The target was Archease from Chloroflexota.

Target sequence: MSLQPAIIEFGTGIDLHGQNVTEAARRAVWNAIHQSSLMFLGLFGPNTSKNMIVEVTVATTRPKEIDQKVLLDELPHGNGKINIVDGGLEIEGRKGSGDYSLIVNAAVIVKIDVSS

Starting antibody Fv, with each chain numbered sequentially: VH: QVQLVESGGGVVRPGRSLRLSCAASGFTFSNNGMNWVRQAPGKGLEWVAYIHYDGSGKYYRDSVKGRFTISRDDSKNTLYLQMNSLRTEDTAVYYCARNRDPDEDEEVPIPRIDVWGLGTTVTVSS VL: DIVMTQSPLSLSVTPGEPASISCRSSQSLQLLIGIYVLDWYLQKPGHSPQLLIYLASNRASGVPDRFSGSGSGTEYTLKISRVEAEDVGVYYCMQRLRPPITFGQGTKLEIK

Every structure and binding outcome here was predicted, not measured.

## Design 1

VH Gly33→His/Arg112→Tyr was predicted to improve binding and became the template. Whereas glycine had no stable contact, VH His33 rested against target Gly42 and hydrogen-bonded to its backbone. VH position 112 made no lasting contact before or after, so the histidine was the likelier contributor, though it was not tested alone.

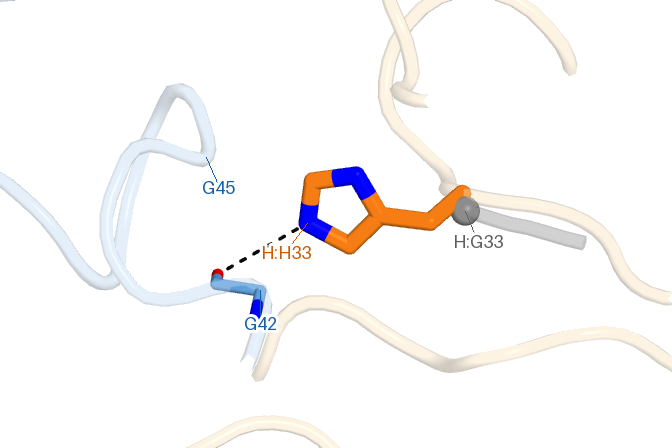
VH Gly33→His beside target Gly42 and Gly45, with the old residue gray, the new orange and the target blue. Each close-up shows one of several predicted models, with close polar atoms joined by dashes; some don't hold up in repeat predictions, and the text doesn't count them.

## Design 2

VL Arg96→Phe/Pro99→Val left predicted binding about the same, and the template was kept. VL Val99 met target Leu41 instead of Ser36, Ser37 and Phe40, while VL position 96 stayed peripheral. The antibody shifted, and new hydrogen bonds to the target backbone may have offset the lost packing.

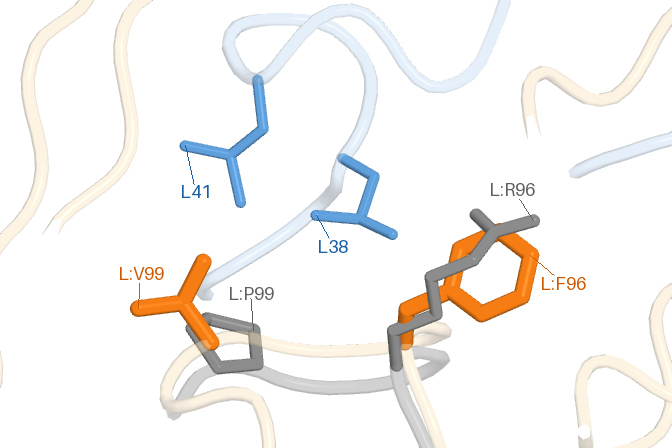
VL Arg96→Phe/Pro99→Val near target Leu38 and Leu41, with the old binder overlaid on the new pose.

## Design 3

VH Pro109→Leu with VL Ile33→Thr was predicted to impair binding and was dropped. The leucine packed against target Ile112, which proline had only grazed, but VL Thr33 lost both packing and a backbone hydrogen bond with target Gln4. VH contacts along target Phe44 to Pro46 also thinned, and these losses plausibly outweighed the gain.

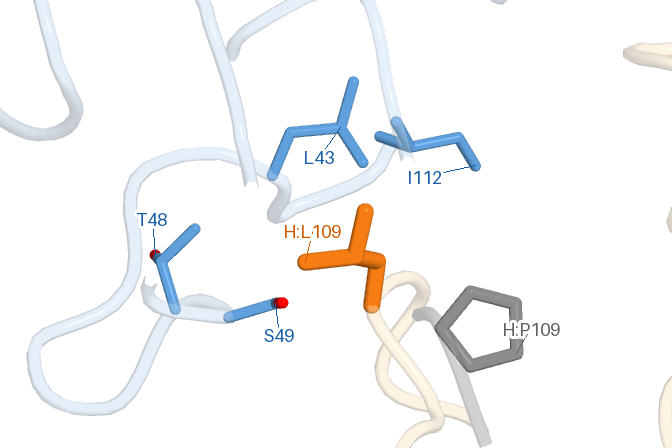
VH Pro109→Leu among target Leu43, Thr48, Ser49 and Ile112.

## Design 4

Combining VH Tyr50→Gln/Glu104→Thr with VL Ile33→Gln impaired predicted binding, so the template stood. VH position 50 lost its hydrogen bond to the target Met39 backbone, neutral VH Thr104 could not keep the salt bridge to target Lys50, and VL Gln33 let go of target Gln4. The pose also moved, leaving no single culprit.

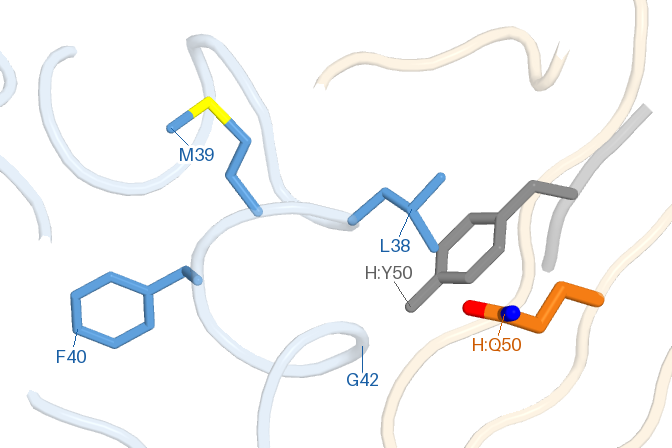
VH Tyr50→Gln near target Leu38, Met39, Phe40 and Gly42.

## Design 5

Predicted binding hardly changed with VH His52→Tyr/Asp101→Gln, which was not adopted. The tyrosine hydrogen-bonded to the target backbone at Met39, Leu43 and Phe44, while the glutamine gave up aspartate's bonds to target Asn47 and Thr48. The two effects may have cancelled.

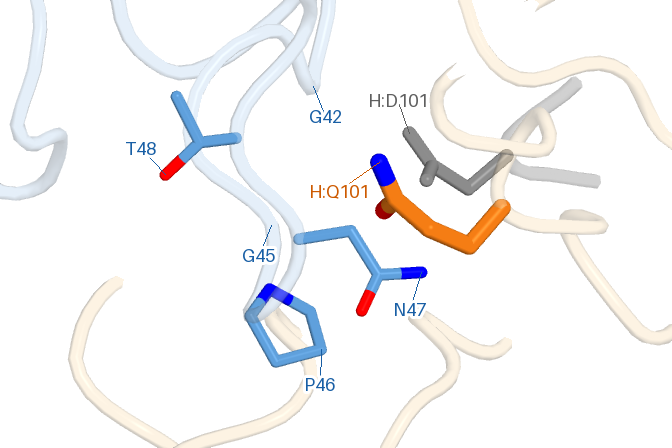
VH Asp101→Gln beside target Gly45, Pro46, Asn47 and Thr48.

## Design 6

VH Tyr59→Pro/Glu104→Asp/Pro109→Ala probably impaired predicted binding and was set aside. VH Tyr59 had bonded to the target His34 backbone and covered Ser36, Met39 and Phe40, a patch proline only skimmed. The shorter VH Asp104 lost the salt bridge to target Lys50, and VH Ala109 made no consistent contact.

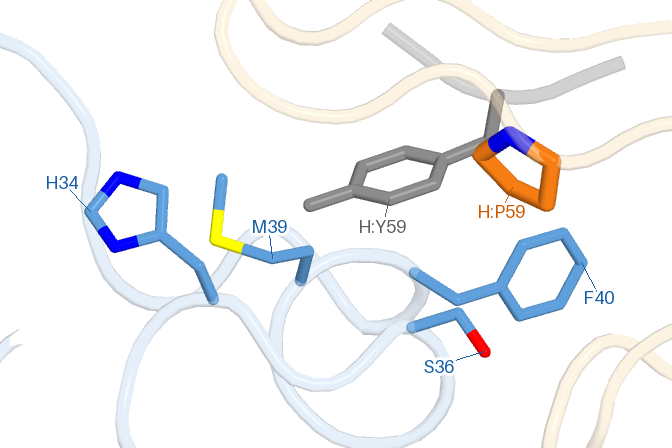
VH Tyr59→Pro near target His34, Ser36, Met39 and Phe40.

## Design 7

VH Pro102→Lys with VL Leu97→Trp/Pro100→His was predicted to impair binding severely and was discarded. The original residues touched the target only lightly, and the variant could not be placed reliably, so contacts offered no explanation. The two prolines may have held their loops in shape.

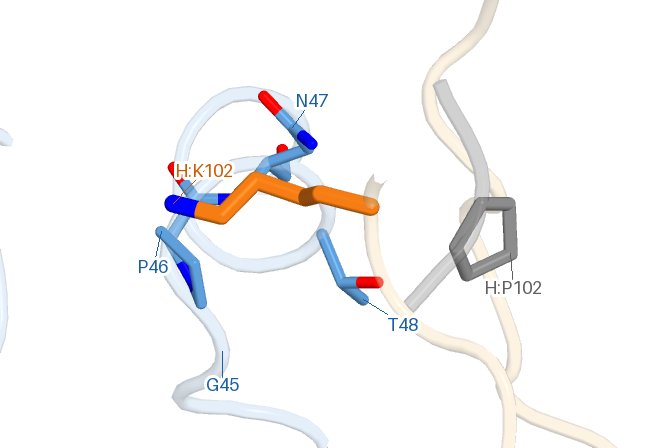
VH Pro102→Lys overlaid on the template's pose, near target Gly45 to Thr48.

## Design 8

Pairing VH Tyr59→Arg with VL Leu31→Arg greatly impaired predicted binding, and the template remained. No dependable pose emerged. The old side chains had lain against largely nonpolar surface, including target Met39, Phe40 and Ala6, where burying a charge would probably be costly.

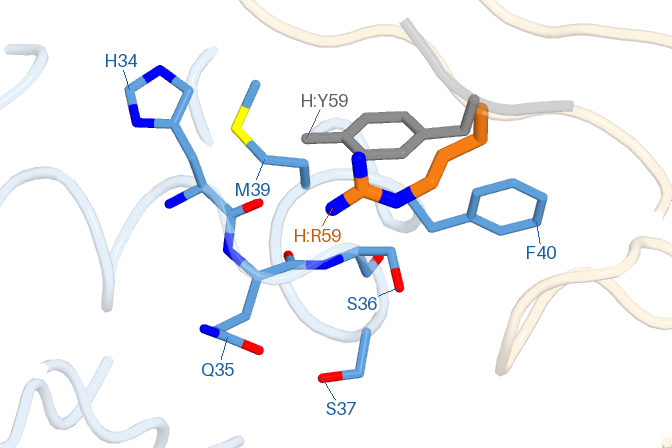
VH Tyr59→Arg overlaid on the template's pose, near target His34, Ser36, Met39 and Phe40.

## Design 9

VH His33→Asn/His52→Glu with VL Val37→Leu was predicted to impair binding and was not kept. VH Asn33 bonded to the target backbone at Phe44 instead of Gly42, and VH Glu52 traded packing against target Phe44 for a hydrogen bond to target His77. VL position 37 had no stable contact either way, so losing the histidine rings' packing was a plausible cause.

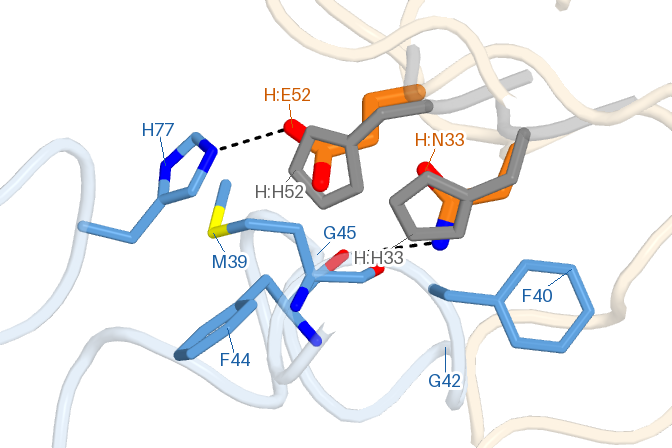
VH His33→Asn/His52→Glu near target Met39, Gly42, Phe44 and His77.

## Design 10

VH Tyr53→His/Ser56→Tyr made little difference to predicted binding, leaving the template in place. VH His53 still met target Pro46 and exchanged packing against Gly45 for a bond to the Phe44 backbone, apparently an even trade. Despite its size, VH Tyr56 only brushed target His34.

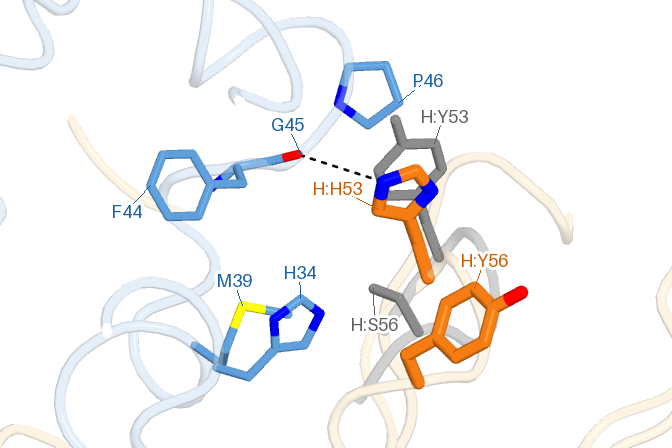
VH Tyr53→His/Ser56→Tyr near target His34, Met39 and Phe44 to Pro46.

## Design 11

VH Tyr53→Asn with VL Leu97→Val/Pro100→Arg was predicted to impair binding sharply and was rejected. The small asparagine lost the ring's packing against target Gly45 and Pro46, and both VL positions lost their faint contacts. As in design 7, removing VL Pro100 may also have disturbed its loop.

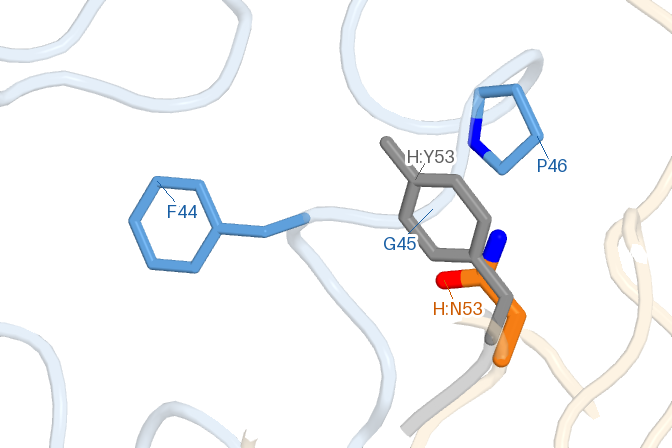
VH Tyr53→Asn beside target Phe44, Gly45 and Pro46.

## Design 12

VH Asp101→Leu with VL Leu32→Ile/Ile33→Glu improved predicted binding, and all three mutations entered the template. VL Ile32 added target Val114 to its existing packing, while VL Glu33 kept the backbone hydrogen bond to target Gln4. VH Leu101 gave up the bonds to target Asn47 and Thr48 but still met Pro46, and VH Pro109 settled against target Ser49 and Met52. Broader nonpolar contact may have more than repaid the polar losses, which included the salt bridge from VH Glu104.

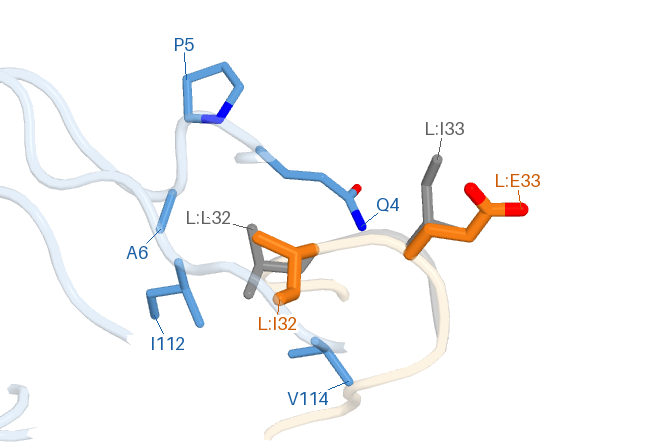
VL Leu32→Ile/Ile33→Glu near target Gln4, Ala6, Ile112 and Val114.

## Design 13

VH Tyr59→Thr/Val108→Pro was predicted to improve binding and was carried forward as the template. The compact threonine packed against target Phe40, relinquishing His34, Ser36 and Met39, while VH Tyr53 gained packing with target Phe44 and a bond to the Gly45 backbone. VH Pro108 only grazed target Val114 but may have stiffened its loop. Neither mutation could be credited separately.

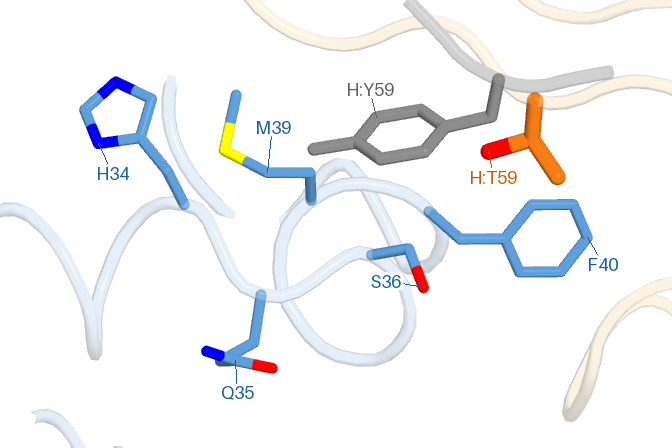
VH Tyr59→Thr near target His34, Ser36, Met39 and Phe40.

## Design 14

Predicted binding was heavily impaired by VH His33→Asn/Tyr53→Phe/Pro109→Val, so the template was retained. VH Asn33 lost the bond to target Gly42, and VH Phe53, lacking a hydroxyl, made none to target Gly45. VH Val109 withdrew from target Asn51, Met52 and Ile112. Loosening three sites together probably explained the large drop.

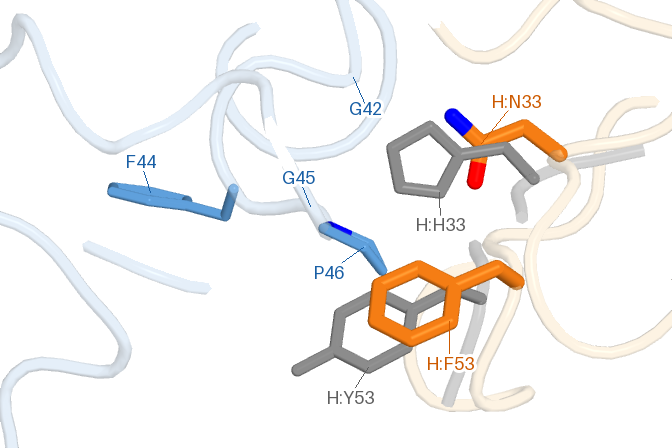
VH His33→Asn/Tyr53→Phe near target Gly42 and Phe44 to Pro46.

## Design 15

VH Leu101→Phe/Pro109→Asp was predicted to impair binding and was abandoned. The phenylalanine covered target Pro46 as well as Gly45, while the aspartate left proline's partners for target Thr48 and Val114. The antibody moved, losing hydrogen bonds from VH His33 to target Gly42 and from VH Tyr50 to target Met39. A charge may have been ill suited to the nonpolar patch at target Met52 and Ile112.

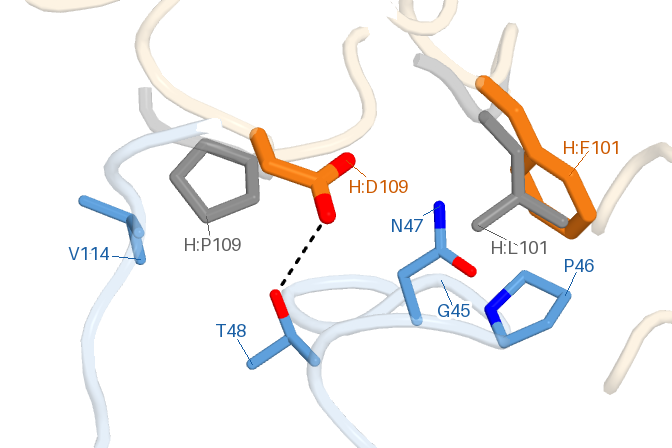
VH Leu101→Phe/Pro109→Asp near target Gly45 to Thr48 and Val114, with the old binder overlaid on the new pose.

## Design 16

VH His33→Leu/Pro108→Met strongly impaired predicted binding and did not replace the template. No trustworthy pose was found. Leucine's side chain could not reproduce histidine's hydrogen bond to target Gly42, and methionine may have loosened the loop near target Val114.

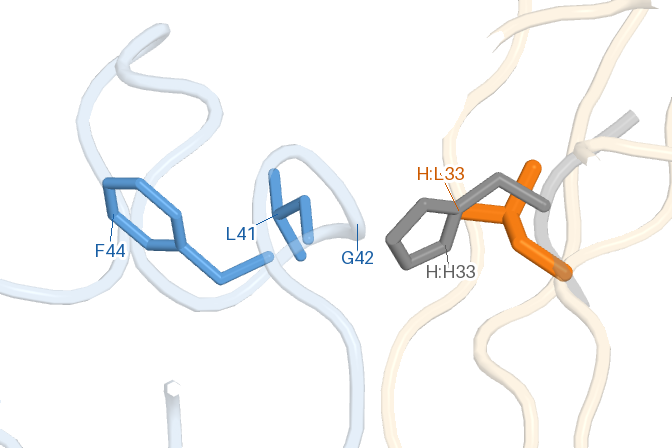
VH His33→Leu beside target Leu41, Gly42 and Phe44.

## Design 17

VH Tyr50→Asp/Pro109→Gly with VL Arg98→Tyr was predicted to impair binding drastically and was discarded. Its pose was too uncertain to interpret. VL Arg98 had been marginal, so the likelier causes were removing the VH Tyr50 ring from target Phe40 and the VH Pro109 ring from target Met52 and Ile112.

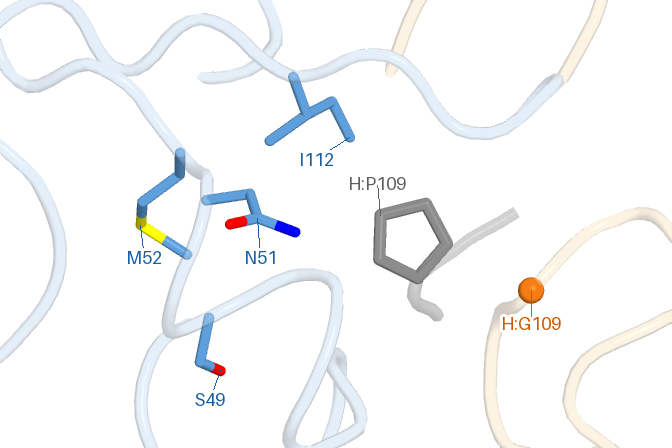
VH Pro109→Gly near target Ser49, Asn51, Met52 and Ile112.

## What the predictions favored

Design 13 was the best overall, with a confidently modelled interface and far better predicted binding than the start. It carried VH Gly33→His/Tyr59→Thr/Asp101→Leu/Val108→Pro/Arg112→Tyr and VL Leu32→Ile/Ile33→Glu.

Final sequence: VH: QVQLVESGGGVVRPGRSLRLSCAASGFTFSNNHMNWVRQAPGKGLEWVAYIHYDGSGKTYRDSVKGRFTISRDDSKNTLYLQMNSLRTEDTAVYYCARNRLPDEDEEPPIPYIDVWGLGTTVTVSS VL: DIVMTQSPLSLSVTPGEPASISCRSSQSLQLIEGIYVLDWYLQKPGHSPQLLIYLASNRASGVPDRFSGSGSGTEYTLKISRVEAEDVGVYYCMQRLRPPITFGQGTKLEIK

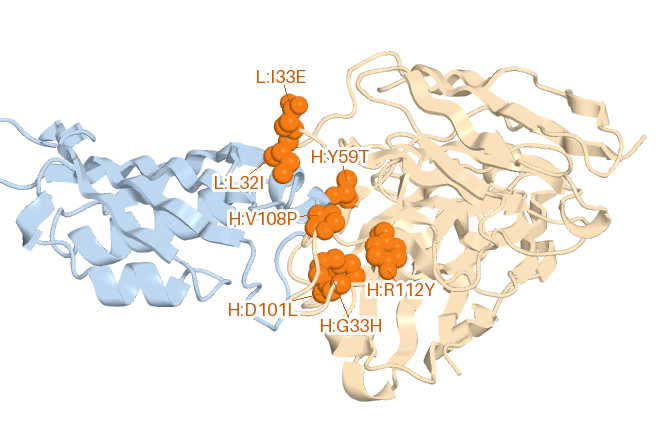
The final complex, with the target pale blue, the antibody pale orange and the mutated side chains as orange spheres.

Mutations always came in groups, so preferences at single positions remained inferences. Along target Met39 to Pro46, the predictions favored rings that could pack and also hydrogen-bond to exposed backbone: VH His33, Tyr50 and Tyr53, with VH His52 packing alongside. Target Phe40 was surrounded by VH Trp47, Tyr50 and Thr59 and the nonpolar VL Pro99 and Ile101.

The patch around target Ala6, Met52, Ile112 and Val114 favored aliphatic partners, namely VH Pro109 and Ile110 and VL Leu31 and Ile32. Polar contacts completed the interface, with VH Asp105 pairing with target Lys50 and the VL Glu33 backbone bonding to target Gln4. The hydrogen bonds of VH Asp101 and the ring of VH Tyr59 were dispensable.

The predictions argued against replacing VH His33, VH Pro109 or VL Pro100, against giving up the rings at VH positions 50 and 53, and against placing charges on the target's nonpolar patches.